Client: The target is 4a-hydroxytetrahydrobiopterin dehydratase from Motilibacter, and the site is mostly loops with adjoining helix and strand. The binder is an antibody Fv.

Target: MADLTPEDVAKALERLPGWSGGTDRISRTVPCLPEGLLDRVHAAEEELDHHVVVEQGVGGTALVAWTHSRGCVTDRDVELALRINALLDHPGA

Starting design: VH: EVQLVESGGGLIQPGGSLRLSCSASEFSENVRYMTWVRQAPGKGLEWVSIIWRNGSTSYADSVKGRFSISRDDSRNTLYLQMNSLRAEDTAVYYCARKDSEEDSSGRDVQKVIWGQGTMVTVSS VL: QSALTQPPSASGSPGQSVTISCTGTRSYVISDDDLSWYQQHPGKAPKLIISEGDIRPSGVPARFSGSKSGNRASLTVSGLQTEDEADYYCSSFDYRKRIFVFGTGTKVTVL

Here is the predicted structure of the unmutated complex.
Amino acid sequence: MADLTPEDVAKALERLPGWSGGTDRISRTVPCLPEGLLDRVHAAEEELDHHVVVEQGVGGTALVAWTHSRGCVTDRDVELALRINALLDHPGA
Amino acid sequence: EVQLVESGGGLIQPGGSLRLSCSASEFSENVRYMTWVRQAPGKGLEWVSIIWRNGSTSYADSVKGRFSISRDDSRNTLYLQMNSLRAEDTAVYYCARKDSEEDSSGRDVQKVIWGQGTMVTVSS
Amino acid sequence: QSALTQPPSASGSPGQSVTISCTGTRSYVISDDDLSWYQQHPGKAPKLIISEGDIRPSGVPARFSGSKSGNRASLTVSGLQTEDEADYYCSSFDYRKRIFVFGTGTKVTVL
Repeated sequence: MADLTPEDVAKALERLPGWSGGTDRISRTVPCLPEGLLDRVHAAEEELDHHVVVEQGVGGTALVAWTHSRGCVTDRDVELALRINALLDHPGA
Repeated sequence: EVQLVESGGGLIQPGGSLRLSCSASEFSENVRYMTWVRQAPGKGLEWVSIIWRNGSTSYADSVKGRFSISRDDSRNTLYLQMNSLRAEDTAVYYCARKDSEEDSSGRDVQKVIWGQGTMVTVSS
Repeated sequence: QSALTQPPSASGSPGQSVTISCTGTRSYVISDDDLSWYQQHPGKAPKLIISEGDIRPSGVPARFSGSKSGNRASLTVSGLQTEDEADYYCSSFDYRKRIFVFGTGTKVTVL
């Protein structure tokens, strides 16, 4: 698990459409979260042993990633964000 | 060498308020989070509240709505505002700070600095 | 009631090994990324001994080691010395409550 520099975060965000932020946190807001998607996100969190914070707001559901024990964004947050994007691209079943 | 010193503890009646302070001897741009931990006499440790570098805060359920964590970076000081105090809030309150540090392999080599604690007694 | 359970006590003679467990619940799964161990001597602040399940901070003696597997973590103190007599707490992040939690604590006695 490695802490990301500002350059690392910027490069990672190029591969993470819908995500924004910096070294302190990255997030994606989903206006209409598909039914059952949070359950699949929770399953991915268990597989990766890493978690997002879910925040409800006026623009929809925000998925917020940063590593709490490190107090910053790590490569584990990027890995989880990539998995979440894959789930959002294929909401299926 | 960073030192943390808590102050503001004391004896107070139930329903009262106290503000704890935790002063750091040095500013650091590498602070990742600051936190309050308490320990009732003869009991185990309990995380009370945390504030991360990104400004996010969290509280234990036992103190939500009554306690508020804040920091003043210009003074290198962490605060805990404690309202509506109860007998079960009686404890030594420690502040702690995590600074960033990595070893040569990129692993987080945790450096957590603790204060000596300040006693809060809530009693009629 | 804590989501992390530890035995209340453990003991050993000087030179022996002591192992302390820390176990989550079905509703609280330990994350390996944030599992820590703290040592506390009487009247003193806690001290971080192990981070992220098995990482030893600078200045912590090599006789302290951690391991992690699923919902169970262990702290082992090998070559037990009298100064190792203390209370030991595991800690992990509770994502539902959005805060760290401490385990129930283990008092280690050196005989």

Consultant: Structures and binding outcomes here are all computed predictions, not laboratory measurements. Numbering is sequential along each chain. Binder residues carry HC (heavy chain) or LC (light chain); unprefixed residues are the target's. The Fv starts out around Trp66 and the His68 to Cys72 stretch, reaching Asp3, Asp24 and Asp49.

Client: HC G106L replaces a CDR-H3 glycine with no stable target contact. Does this candidate gain or lose affinity?

Consultant: It is predicted to lose a great deal, and no reliable pose emerges. Contacts don't explain this; perhaps the loop needs glycine's flexibility.

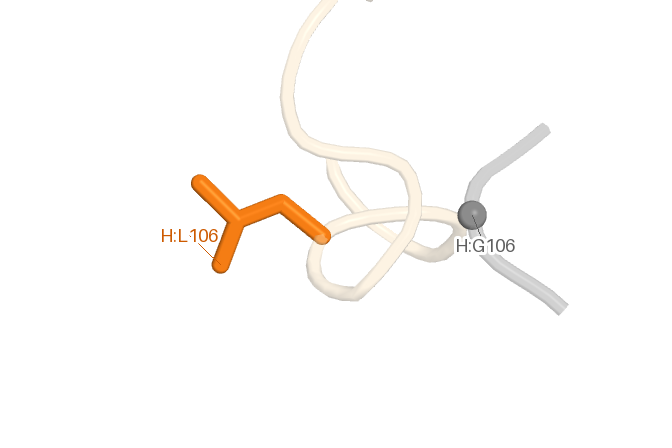
HC G106L on the earlier pose, old side chain gray and new orange, with no target residue (otherwise blue) near enough to draw. Here and below, any dashes link polar atoms that lie close in one sampled model; some don't hold up in repeat predictions, and the text doesn't count them.

Client: HC Arg53 forms a salt bridge with Asp24, and LC Phe93 rests against His68. What's the likely effect of HC R53Y/LC F93Q?

Consultant: Likely a loss in predicted binding. The tyrosine lies against Asp24, while the glutamine hydrogen-bonds to His68. Losing either the charge pair or the phenyl ring could be responsible.

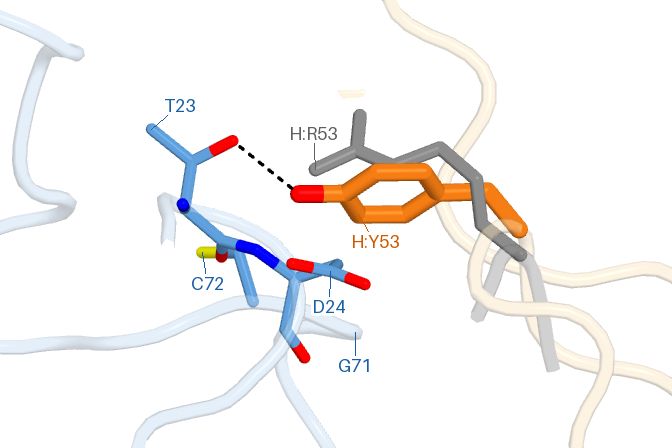
HC R53Y beside Thr23, Asp24, Gly71 and Cys72.

Client: HC Gln110 in CDR-H3 only grazes Ser69. After HC Q110I, does the binder attach better?

Consultant: Yes, it is predicted to attach better, and becomes the best design so far. The isoleucine has no lasting target contact, but HC Trp52, HC Arg53 and HC Asn54 now meet Gly71, suggesting an indirect effect on CDR-H2.

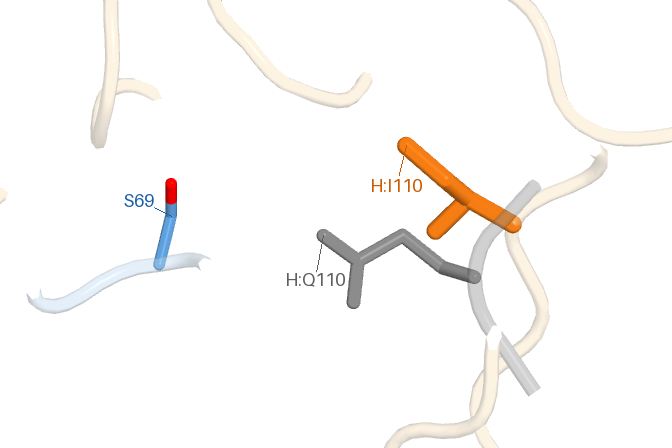
HC Q110I near Ser69.

Client: HC Trp52 touches Trp66, His68 and Gly71; HC Asn54 touches Asp24, Trp66 and Gly71; LC Asp32 meets Asp49; LC Tyr95 meets His51 and His68. Is HC W52Y/HC N54D/LC D32S/LC Y95V likely to strengthen binding?

Consultant: No, it is expected to weaken it. HC Asp54 pairs with Arg25 and LC Ser32 hydrogen-bonds to Asp49, but HC Tyr52 keeps only Trp66 and LC Val95 only His51. Lost packing may outweigh the polar gains.

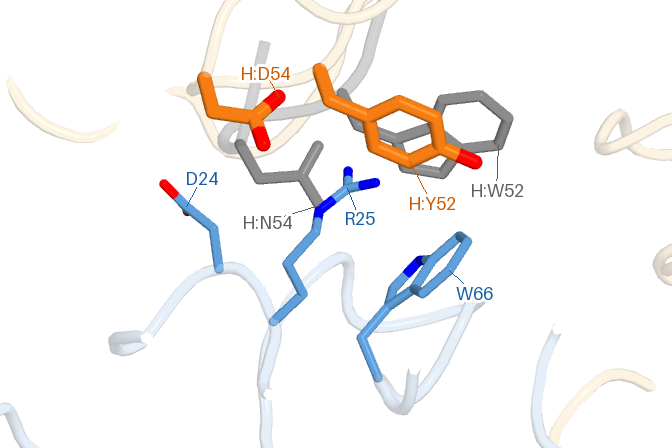
HC N54D/HC W52Y with Asp24, Arg25 and Trp66, the old binder overlaid on the new pose.

Client: LC Phe93 in CDR-L3 leans on His68. Is binding worse or better with LC F93L?

Consultant: Far worse, by prediction, with no dependable pose. Leucine is still hydrophobic, so the flat ring may be what suits His68.

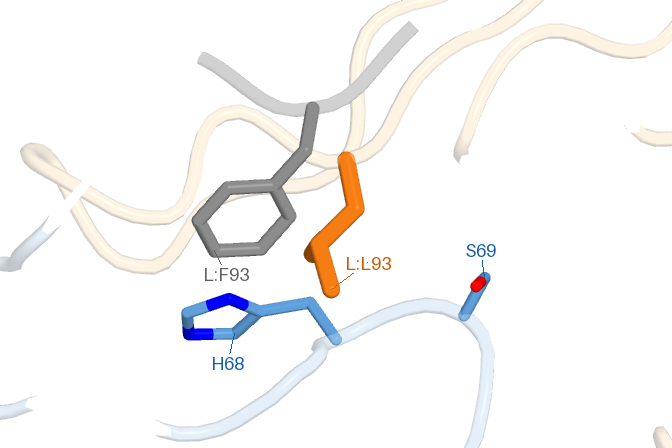
LC F93L on the earlier pose, with His68 and Ser69.

Client: LC Ser31 in CDR-L1 hydrogen-bonds to the Asp49 backbone. What is the predicted binding consequence of LC S31A?

Consultant: None. Alanine just brushes Asp49, and HC Asn54 gains a backbone bond to Gly71. The hydroxyl seems dispensable, but the change is not kept.

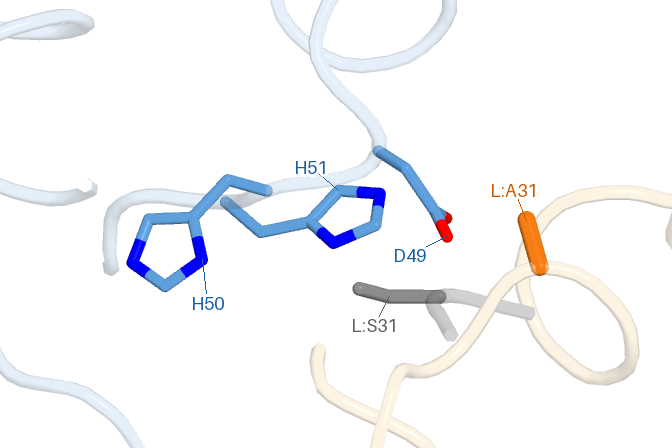
LC S31A beside Asp49, His50 and His51.

Client: HC Arg32 in CDR-H1 forms a salt bridge with Asp3, lies along Arg70 and bonds to its backbone. Does HC R32T gain or lose affinity?

Consultant: It loses predicted affinity. Threonine keeps only the Arg70 packing. HC Arg53 takes over both polar contacts, but LC Glu52 loses its bridge to Arg70, so the compensation looks incomplete.

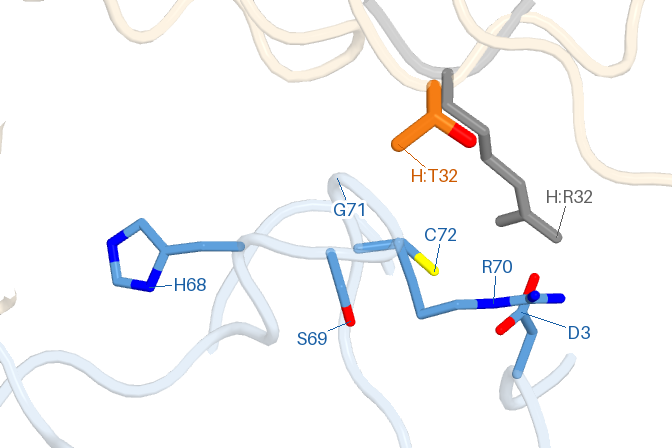
HC R32T with Asp3 and His68 through Cys72.

Client: What's the likely effect of HC R32G, at that same arginine spanning Asp3 and Arg70?

Consultant: A large predicted loss. Glycine scarcely reaches Ser69, the pose shifts, and HC Trp52 stops packing against His68. Together with threonine's result, this suggests the long, positive side chain anchors the binder.

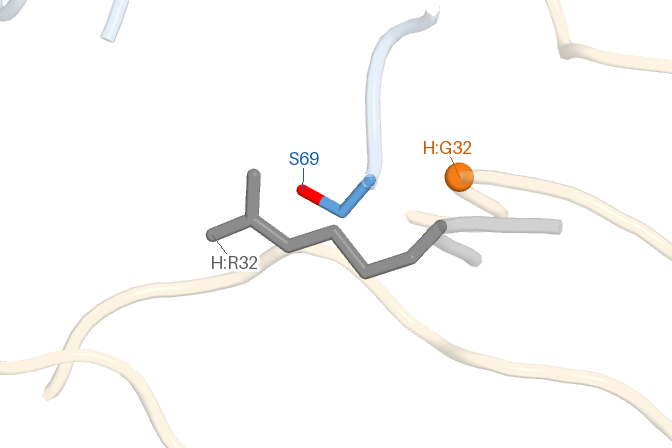
HC R32G near Ser69, the old binder overlaid on the new pose.

Client: HC Ser56 hydrogen-bonds to Arg25 and touches Trp66; LC Tyr95 contacts His51 and His68. After HC S56E/LC Y95E, does the binder attach better?

Consultant: No, it is modelled to attach less well. HC Glu56 bonds to His68, and LC Glu95 to His68 and Ser69, but the pose moves and HC Trp52 loses Gly71. Partly burying two carboxylates may cost more than those bonds repay.

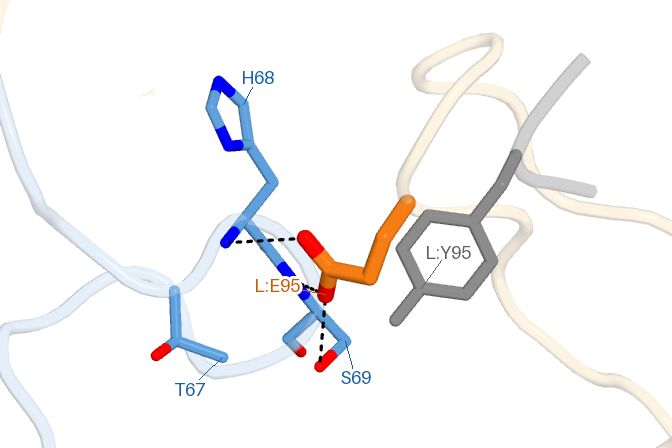
LC Y95E with Thr67, His68 and Ser69, the old binder overlaid on the new pose.

Client: HC Trp52 and HC Asn54 share Trp66 and Gly71, LC Glu52 pairs with Arg70, and LC Tyr95 meets His51 and His68. Is HC W52L/HC N54H/LC E52Q/LC Y95Q likely to strengthen binding?

Consultant: No, predicted binding weakens sharply, leaving no trustworthy pose. Removing two aromatic rings and a salt bridge is a plausible cause, though no single change can be blamed.

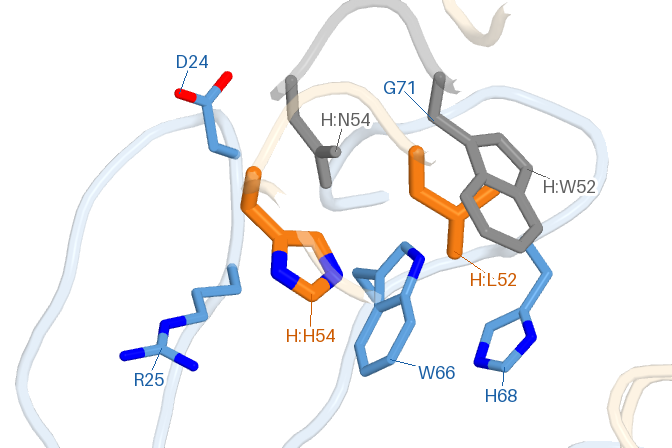
HC N54H/HC W52L with Asp24, Arg25, Trp66, His68 and Gly71.

Client: In CDR-L3, LC Tyr95 touches those same histidines, while LC Arg98 contacts Val53 and Val54 and pairs with Glu55. Is binding worse or better with LC Y95V/LC R98Q?

Consultant: Better, as computed, so both changes join HC Q110I. Valine retains both histidines, glutamine hydrogen-bonds to His68, and LC Arg96 gains a salt bridge to Glu45, although CDR-L1 loses some hydrogen bonds. Smaller side chains may let CDR-L3 settle more favorably.

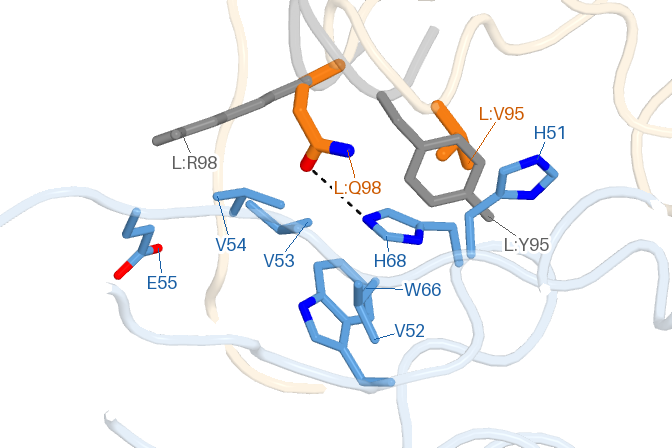
LC Y95V/LC R98Q with His51 through Glu55, Trp66 and His68.

Client: HC Tyr33 now skims His68, HC Arg53 rests on Gly71, LC Asp33 grazes Met1, Thr67 and Ser69, and LC Phe93 meets His68. Briefly, what is the predicted consequence of HC Y33N/HC R53S/LC D33G/LC F93Y?

Consultant: Steep decline. HC Ser53 bonds to Gly71 and LC Tyr93 to His68, but the asparagine and glycine hardly engage, and HC Trp52 and HC Asn54 lose Gly71. That looser grip may be the cause.

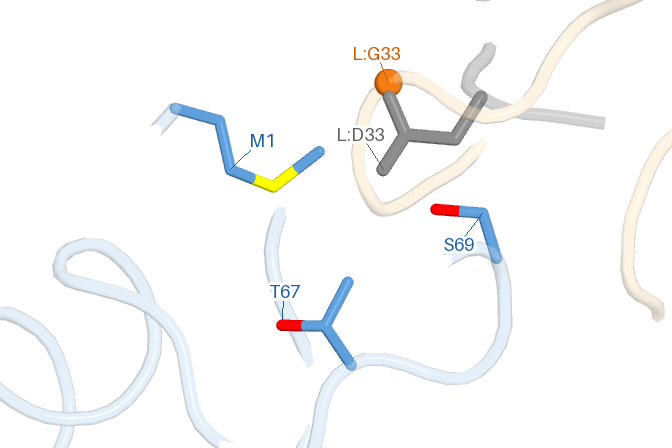
LC D33G with Met1, Thr67 and Ser69.

Client: HC Asn54 bonds to the Asp24 and Gly71 backbones, HC Ser56 bonds to Arg25, HC Lys98 brushes Ser69, and LC Asp32 sits near the like-charged Asp49. Does HC N54D/HC S56I/HC K98T/LC D32S gain or lose affinity?

Consultant: It gains predicted affinity and becomes the best design so far. HC Asp54 forms a salt bridge with Arg25 despite nearby Asp24, HC Ile56 packs against Arg25, and HC Thr98 remains peripheral. LC Ser32 replaces a likely repulsion from Asp49 with hydrogen bonding. Improved charge matching may help, but no change is isolated.

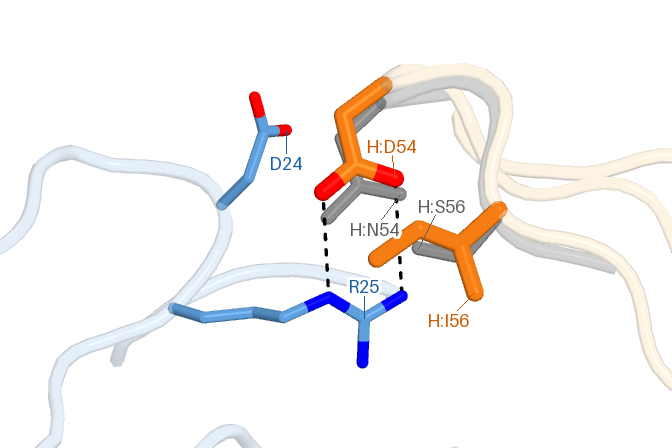
HC N54D/HC S56I with Asp24 and Arg25, the old binder overlaid on the new pose.

Client: HC Tyr33 now holds Ser69 and Gly71; HC Trp52 spans Arg25, Trp66, His68 and Gly71; HC Ile56 meets Arg25; LC Val29 grazes His51. What's the likely effect of HC Y33G/HC W52Y/HC I56T/LC V29I?

Consultant: A large loss in computed binding. HC Gly33 makes no consistent contact and HC Tyr52 keeps only Gly71, while the threonine and isoleucine keep their predecessors' partners. Reduced aromatic packing is the probable reason.

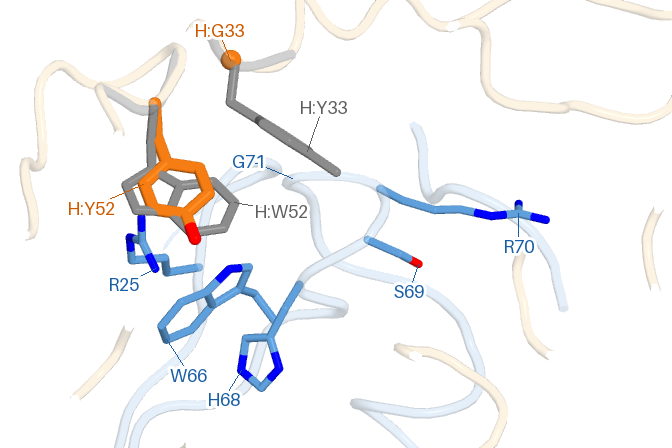
HC W52Y/HC Y33G with Arg25, Trp66 and His68 through Gly71.

Client: Is binding worse or better with HC W52Y alone, replacing the indole among Arg25, Trp66, His68 and Gly71?

Consultant: Worse, in the prediction. Tyrosine retains Arg25 and Trp66 but gives up His68 and Gly71. Its single ring appears too small to span this surface.

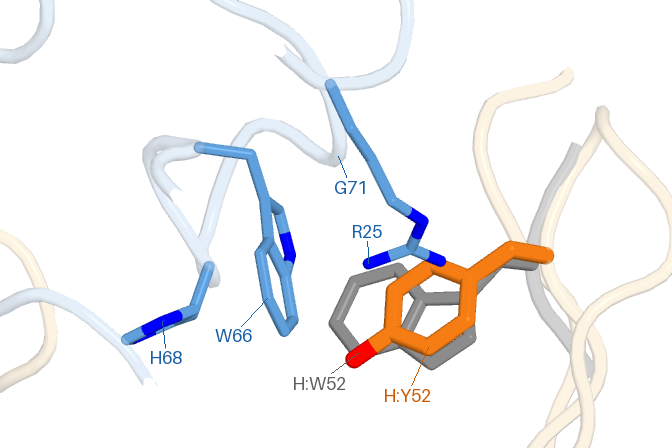
HC W52Y with Arg25, Trp66, His68 and Gly71.

Client: HC Tyr33 and HC Trp52 have those same contacts, HC Ser100 skims Asp3, and HC Glu102 has no regular partner. Is HC Y33S/HC W52Y/HC S100A/HC E102K likely to strengthen binding?

Consultant: No, it is predicted to weaken it. The serine and lysine make no sustained contact, alanine still skims Asp3, and HC Tyr52 touches only Trp66 and Gly71. HC W52Y is unfavorable alone, so the others' share is unclear.

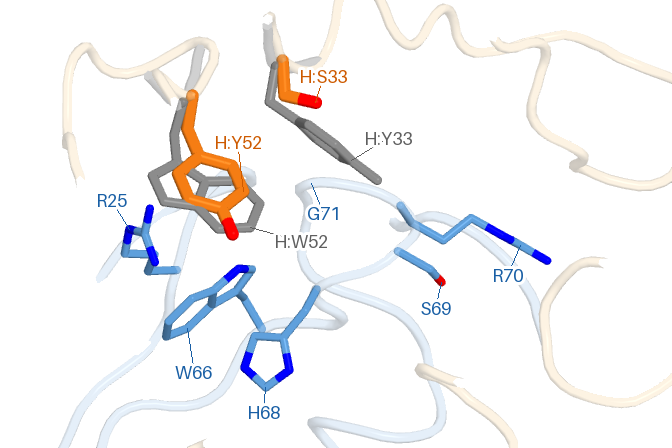
HC W52Y/HC Y33S with Arg25, Trp66 and His68 through Gly71.

Client: Which design is best overall?

Consultant: The one carrying HC N54D/HC S56I/HC K98T/HC Q110I/LC D32S/LC Y95V/LC R98Q. It is predicted to bind far better than the start, with a confidently modelled interface.

Final design: VH: EVQLVESGGGLIQPGGSLRLSCSASEFSENVRYMTWVRQAPGKGLEWVSIIWRDGITSYADSVKGRFSISRDDSRNTLYLQMNSLRAEDTAVYYCARTDSEEDSSGRDVIKVIWGQGTMVTVSS VL: QSALTQPPSASGSPGQSVTISCTGTRSYVISSDDLSWYQQHPGKAPKLIISEGDIRPSGVPARFSGSKSGNRASLTVSGLQTEDEADYYCSSFDVRKQIFVFGTGTKVTVL

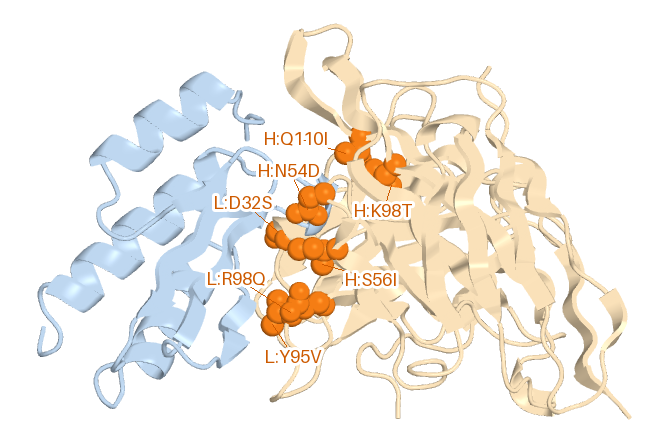
The final complex, target pale blue and binder pale orange, with side chains that differ from the start as orange spheres.

Client: What does this target want from a binder?

Consultant: The predictions favor aromatic packing around Trp66, His68 and Gly71, bordered by complementary charges. Single changes support a broad indole at HC Trp52, a phenyl ring at LC Phe93, and a long positive side chain at HC Arg32, reaching Asp3 and the Arg70 backbone. They also favor hydrophobic HC Ile110, which ends up against Ser69 and Arg70.

With evidence only from combinations, they favor acidic HC Asp54 and hydrophobic HC Ile56 at Arg25, neutral LC Ser32 at Asp49, compact LC Val95 at His51, and polar LC Gln98, finally bonded to Glu55. HC Tyr33 on Ser69, HC Arg53 at Asp24, LC Glu52 at Arg70 and LC Asp33 at Arg76 also look worth keeping.

They disfavor shrinking the central aromatics or HC Arg32, putting leucine in place of HC Gly106, and introducing glutamates together at HC position 56 and LC position 95, even though those add hydrogen bonds.